Researcher: The target is the TnpV protein from Acetobacterium: MNSDQSKIDPTLTPVIQNEYFDNNTLDAFHVINQSEIGKYEALRYRYLKEHKQHLFLELFFQDKLGEHLRTVERSARNRLDQIMGCLLARHPAPDPKTSPLTWVWHMNQLKEQAHAIVVSELIYN

The starting minibinder is: MRRRRRRRRIRVLIQIATQIAASFFQEIQAARAAGLDGSPEFRELRRLYQRAVRKLKRLRREL

This is the structural model for those sequences.
Amino acid sequence: MNSDQSKIDPTLTPVIQNEYFDNNTLDAFHVINQSEIGKYEALRYRYLKEHKQHLFLELFFQDKLGEHLRTVERSARNRLDQIMGCLLARHPAPDPKTSPLTWVWHMNQLKEQAHAIVVSELIYN
Amino acid sequence: MRRRRRRRRIRVLIQIATQIAASFFQEIQAARAAGLDGSPEFRELRRLYQRAVRKLKRLRREL
Repeated sequence: MNSDQSKIDPTLTPVIQNEYFDNNTLDAFHVINQSEIGKYEALRYRYLKEHKQHLFLELFFQDKLGEHLRTVERSARNRLDQIMGCLLARHPAPDPKTSPLTWVWHMNQLKEQAHAIVVSELIYN
Repeated sequence: MRRRRRRRRIRVLIQIATQIAASFFQEIQAARAAGLDGSPEFRELRRLYQRAVRKLKRLRREL
């Protein structure tokens, strides 16, 4: 692929002259805007990037990464609801009208357990 | 409504493609500093960066 010669100054990285990337531009794009990405999408993206680099790049270059992340988000949300249903059936919540703080603690504790299961099953693999 | 959701997804993909391109660019600069810019691995790295940049440009046009 070196037959398409670069118009780039040899003393600079050739890609800089074809696409402008200075350090300020690169730093500005290090963080994905969380308001535009789902919680489990972000977790899956980070895990793939850090621990499954070959799969990550394969999905990206095949134009399948976006679809994969959305599928994981949907599956994680459905699984979370399913696990919460099971946990609540086994560990019923107290009445929120008479014990509101205990209810909040109970629901948060179960949600943390369900989240850990979802992440183990669907995100970190 | 559907158009707004599509543009939001494209913006996310642009952010991802930018991070990937930035990571390859940083590896290219490190390899040049280490004197590795004559290696087959460096040529593959440059190729991957150029592919990521082309994909980024495509995504920007769809926005």

Where do they meet?

Modeller: The binder's two helices lie against a largely helical site. The target offers a hydrophobic patch, including Tyr45, Phe56, Leu57, Phe60 and Phe61, along with charged residues such as Glu36, Asp63 and Arg70. All structures, gains, losses and neutral effects here are computed rather than measured. Each design is compared with the reference, the best so far.

Researcher: What does F25Y do in the binder's first helix?

Modeller: It is predicted to be neutral. Tyrosine keeps phenylalanine's contact with target Ile16 and also reaches target Phe21, without evident benefit. The starting design remains the reference.

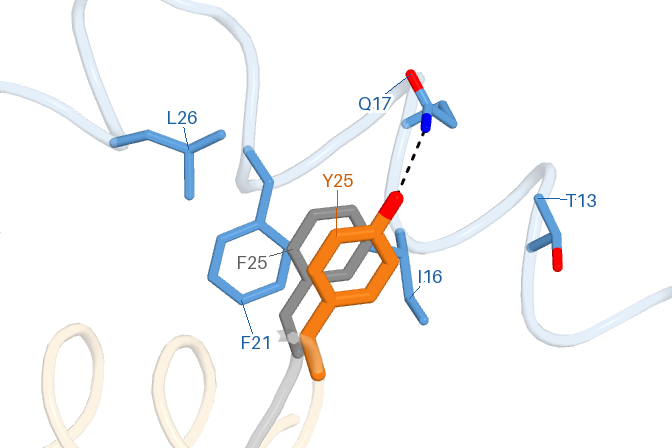
F25Y, with the old side chain gray, the new one orange, and target residues including Ile16 and Phe21 blue. Here and below, any dashes link polar atoms that lie close in one sampled model; some don't hold up in repeat predictions, and the text doesn't count them.

Researcher: And Q50R, in the second helix?

Modeller: Predicted binding is about the same, so it is not kept. Neither side chain steadily touches the target, although the pose shifts and binder Arg60 loses its salt bridge to target Glu19.

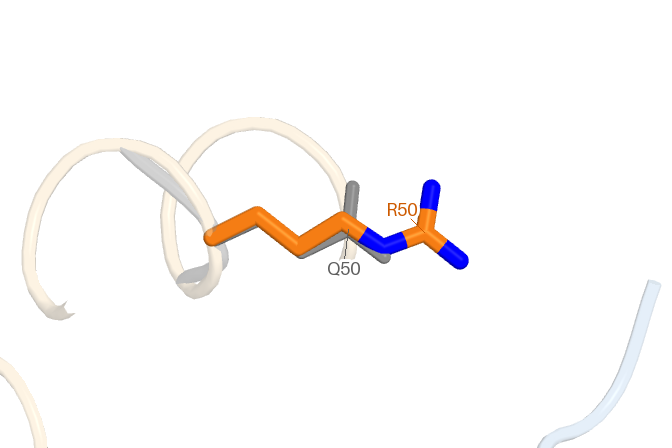
Q50R, with the old binder laid onto the new pose and no target residue close enough to draw.

Researcher: What about I20G, in the first helix?

Modeller: This design is a poorer predicted binder. Isoleucine rests against target Phe56 and Phe60, whereas glycine, in a different pose, only grazes target Leu57 and Phe61. Removing the side chain probably costs hydrophobic packing and may loosen the helix.

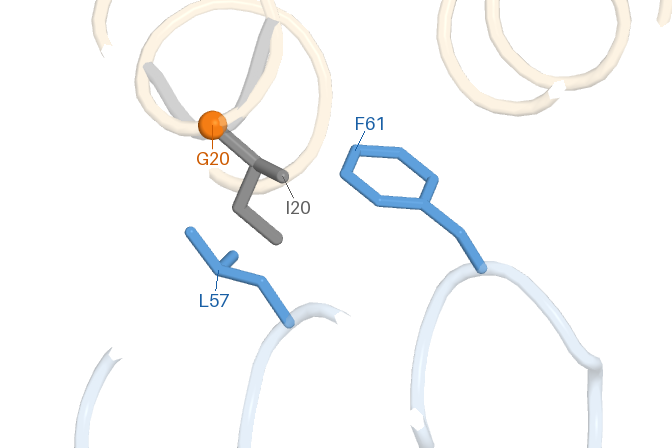
I20G near target Leu57 and Phe61, with the old binder laid onto the new pose.

Researcher: How does F24L fare, a turn further along?

Modeller: It brings a large predicted loss. Phenylalanine lies against target Leu57, while the leucine design cannot be placed reliably. Hydrophobicity alone seems insufficient here, and the ring's size or flat shape may matter.

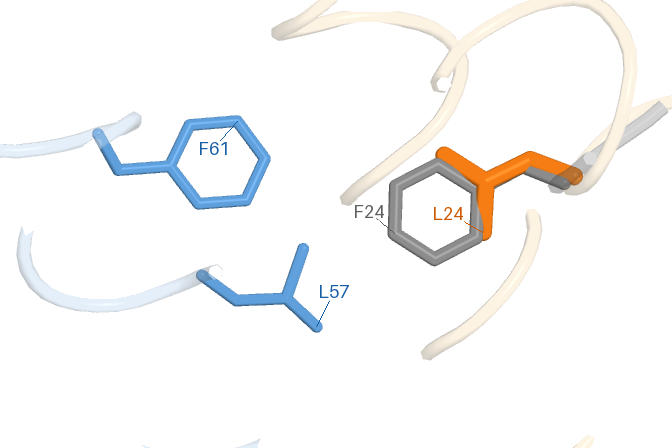
F24L laid onto the earlier pose, beside target Leu57 and Phe61.

Researcher: And I16L, also in the first helix?

Modeller: It is predicted to impair binding severely. Isoleucine contacts target Tyr45, but leucine meets target Phe56 and Phe60 in a shifted pose. Binder Ile20 gains target Leu57, yet binder Arg8 loses target Glu36, and binder Arg9 loses target Glu41 and Arg70. Moving the side chain's branch point apparently disturbs how the helix sits.

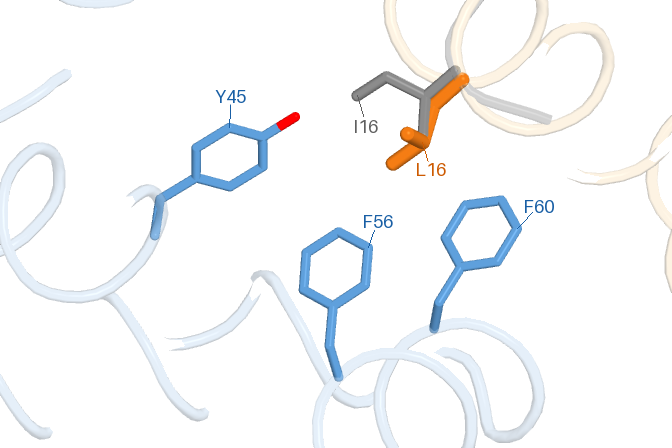
I16L with target Tyr45, Phe56 and Phe60, the old binder laid onto the new pose.

Researcher: What happens next door with Q15L?

Modeller: The replacement is predicted to be tolerated, but is not kept. Glutamine hydrogen-bonds to the backbone of target Asn33, while leucine finds no steady partner. As the pose shifts, binder Val12 loses target Glu36, but new packing of binder Ile20 and Arg60 against target Leu57 and Glu19, respectively, may compensate.

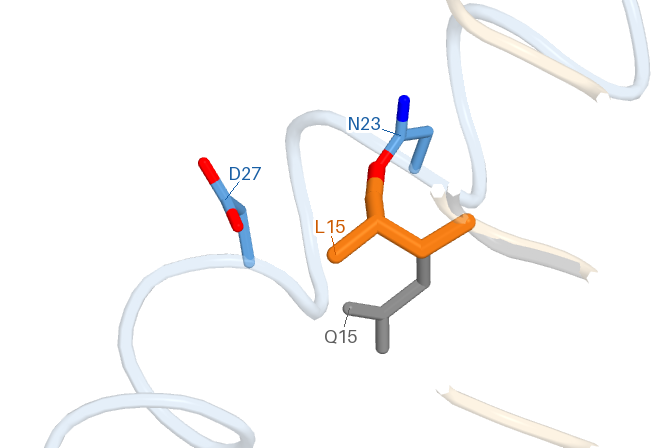
Q15L with target Asn23 and Asp27, the old binder laid onto the new pose.

Researcher: And A17S, on the same helix?

Modeller: That is predicted to be strongly deleterious. Both residues touch target Phe60, though binder Arg11 loses its salt bridge to target Glu36. The contacts hardly explain so large an effect; perhaps burying a hydroxyl against the ring is costly.

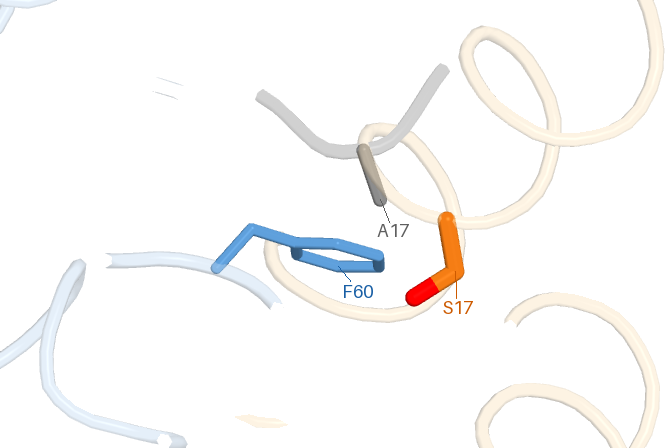
A17S beside target Phe60.

Researcher: What does R51G do in the second helix?

Modeller: Its predicted effect is neutral. Arginine leans on target Phe61 and glycine scarcely reaches it, which suggests that this contact is dispensable. The reference is still the starting design.

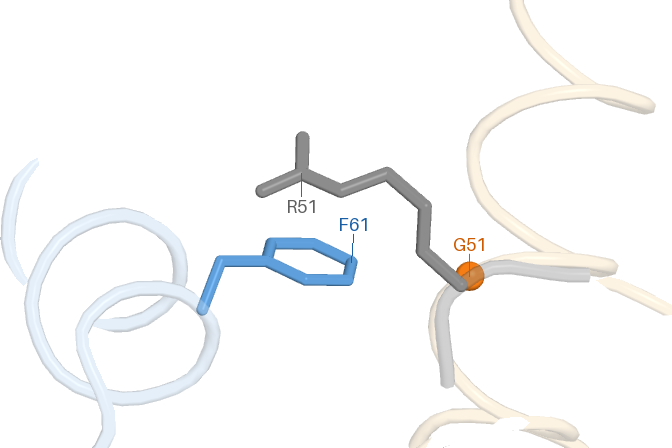
R51G beside target Phe61.

Researcher: How about R9Q, early in the first helix?

Modeller: It is predicted to improve binding and becomes the reference. Arginine forms a salt bridge with target Glu41 but lies against the similarly charged target Arg70. Glutamine stays against Arg70 and hydrogen-bonds to it. Trading repulsion for that bond plausibly outweighs losing the Glu41 bridge and the one between binder Arg60 and target Glu19.

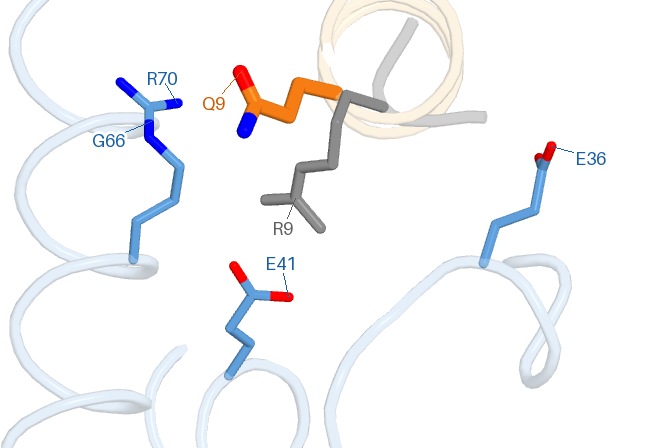
R9Q among target Glu36, Glu41, Gly66 and Arg70.

Researcher: With Gln9 in the binder, what does A17W do?

Modeller: It gives a far poorer predicted binder. Alanine fits against target Phe60, whereas tryptophan leaves no dependable model of the complex. Together with the serine result, this suggests a tight space suited to a small nonpolar group.

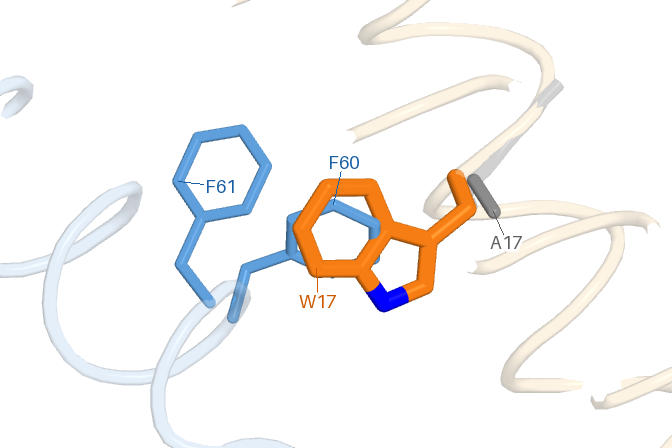
A17W laid onto the earlier pose, beside target Phe60 and Phe61.

Researcher: And I16V, just before it?

Modeller: A predicted loss follows. In this reference, the binder's isoleucine touches target Tyr45, Phe56 and Leu65, of which valine keeps only Tyr45. Given the leucine result, both reach and branching seem to matter.

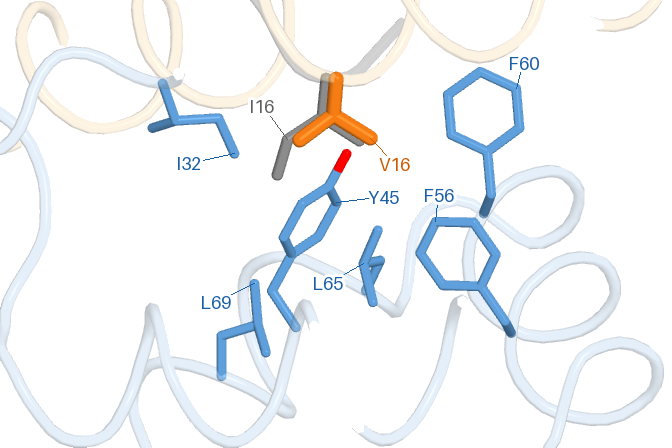
I16V among target residues including Tyr45, Phe56 and Leu65.

Researcher: What about the same replacement a turn along, I20V?

Modeller: This is a predicted gain, so the reference now carries R9Q and I20V. Valine contacts target Phe56 and Phe60 just as isoleucine does, leaving the gain unexplained by contacts. It may fit more comfortably while preserving the packing that glycine loses.

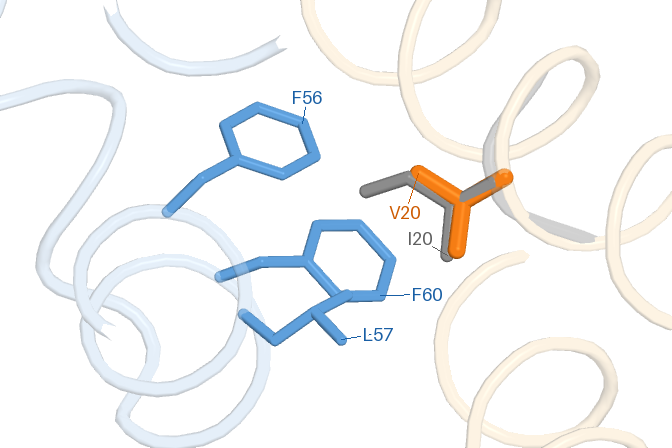
I20V with target Phe56, Leu57 and Phe60.

Researcher: How does T18Q do, in the same helix?

Modeller: It is predicted to be neutral, and threonine stays. Threonine sits against target Phe29, while glutamine merely brushes target His30. A new hydrogen bond between binder Gln19 and target Lys49 may offset the lost packing.

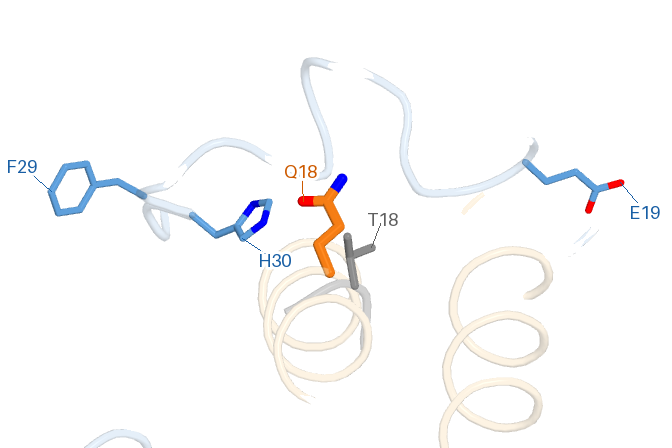
T18Q with target Glu19, Phe29 and His30.

Researcher: And F25Y on the current reference?

Modeller: Again it is predicted to be tolerated, with no advantage. Phenylalanine now contacts target Leu12 and Ile16, and tyrosine adds target Phe21 and Leu26. Broader contact need not improve a design, and the reference stands.

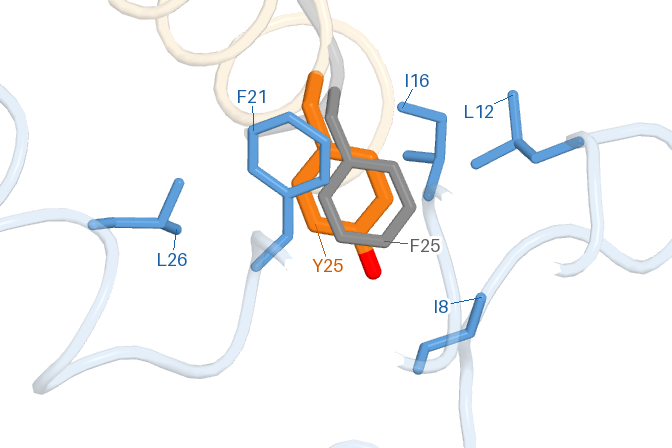
F25Y with target Ile8, Leu12, Ile16, Phe21 and Leu26.

Researcher: What does A52Y do in the second helix?

Modeller: It is predicted to be highly damaging. Alanine nestles against target Phe61, but the tyrosine design has no trustworthy placement. There is probably no room for another ring.

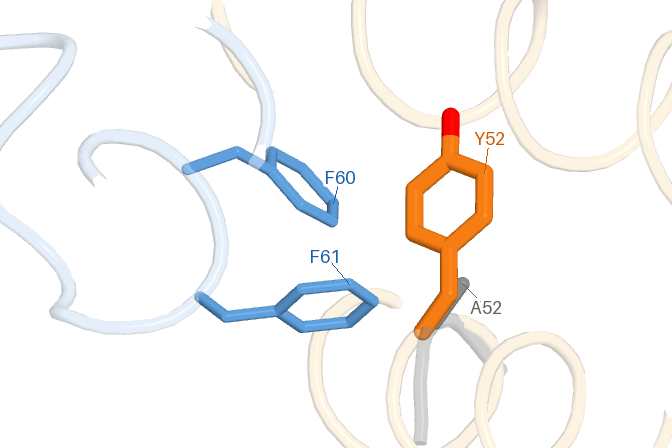
A52Y laid onto the earlier pose, beside target Phe60 and Phe61.

Researcher: And Y49R, a turn earlier?

Modeller: Predicted binding is essentially unchanged, so tyrosine stays. It touches target Leu12 and Ile16, while arginine makes no lasting contact. The pose shifts, binder Phe25 loses target Ile16, and binder Arg32 and Arg46 lose salt bridges to target Asp9. Binder Ala52 gains target Phe60, which does not clearly explain the tolerance.

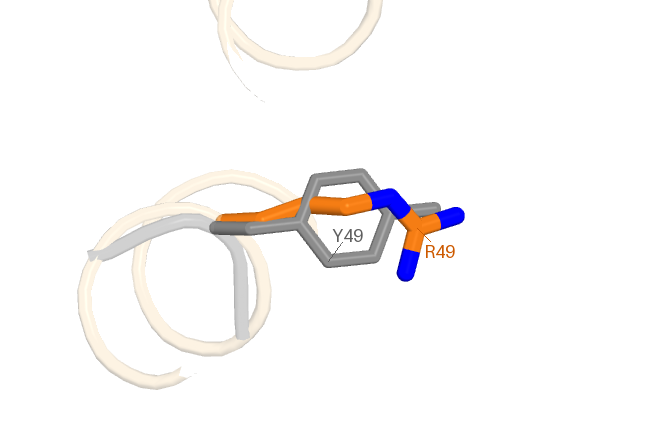
Y49R, with the old binder laid onto the new pose and no target residue close enough to draw.

Researcher: Which design is best overall?

Modeller: The one carrying R9Q and I20V, a better predicted binder than the start, with a confidently modelled interface: MRRRRRRRQIRVLIQIATQVAASFFQEIQAARAAGLDGSPEFRELRRLYQRAVRKLKRLRREL

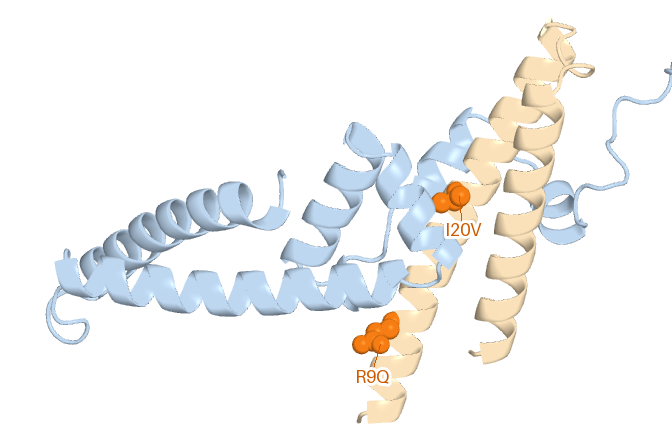
The final complex, with the target pale blue, the binder pale orange, and the R9Q and I20V side chains as orange spheres.

Researcher: What does this target want from a binder?

Modeller: The predictions favor a closely fitted nonpolar face against the target's aromatic patch. On the binder, that means isoleucine at 16 for target Tyr45, Phe56 and Leu65, valine at 20 for target Phe56 and Phe60, and phenylalanine at 24 for target Leu57 and Phe61. Small alanines at binder positions 17 and 52 suit target Phe60 and Phe61. Beside target Arg70, uncharged, hydrogen-bonding glutamine is favored over arginine at binder position 9.

Binder positions 15, 18, 25, 49, 50 and 51 appear more forgiving, at least of the replacements tried. The predictions argue against bulky rings at 17 or 52, a hydroxyl at 17, glycine at 20, and even seemingly conservative replacements at 16 or 24.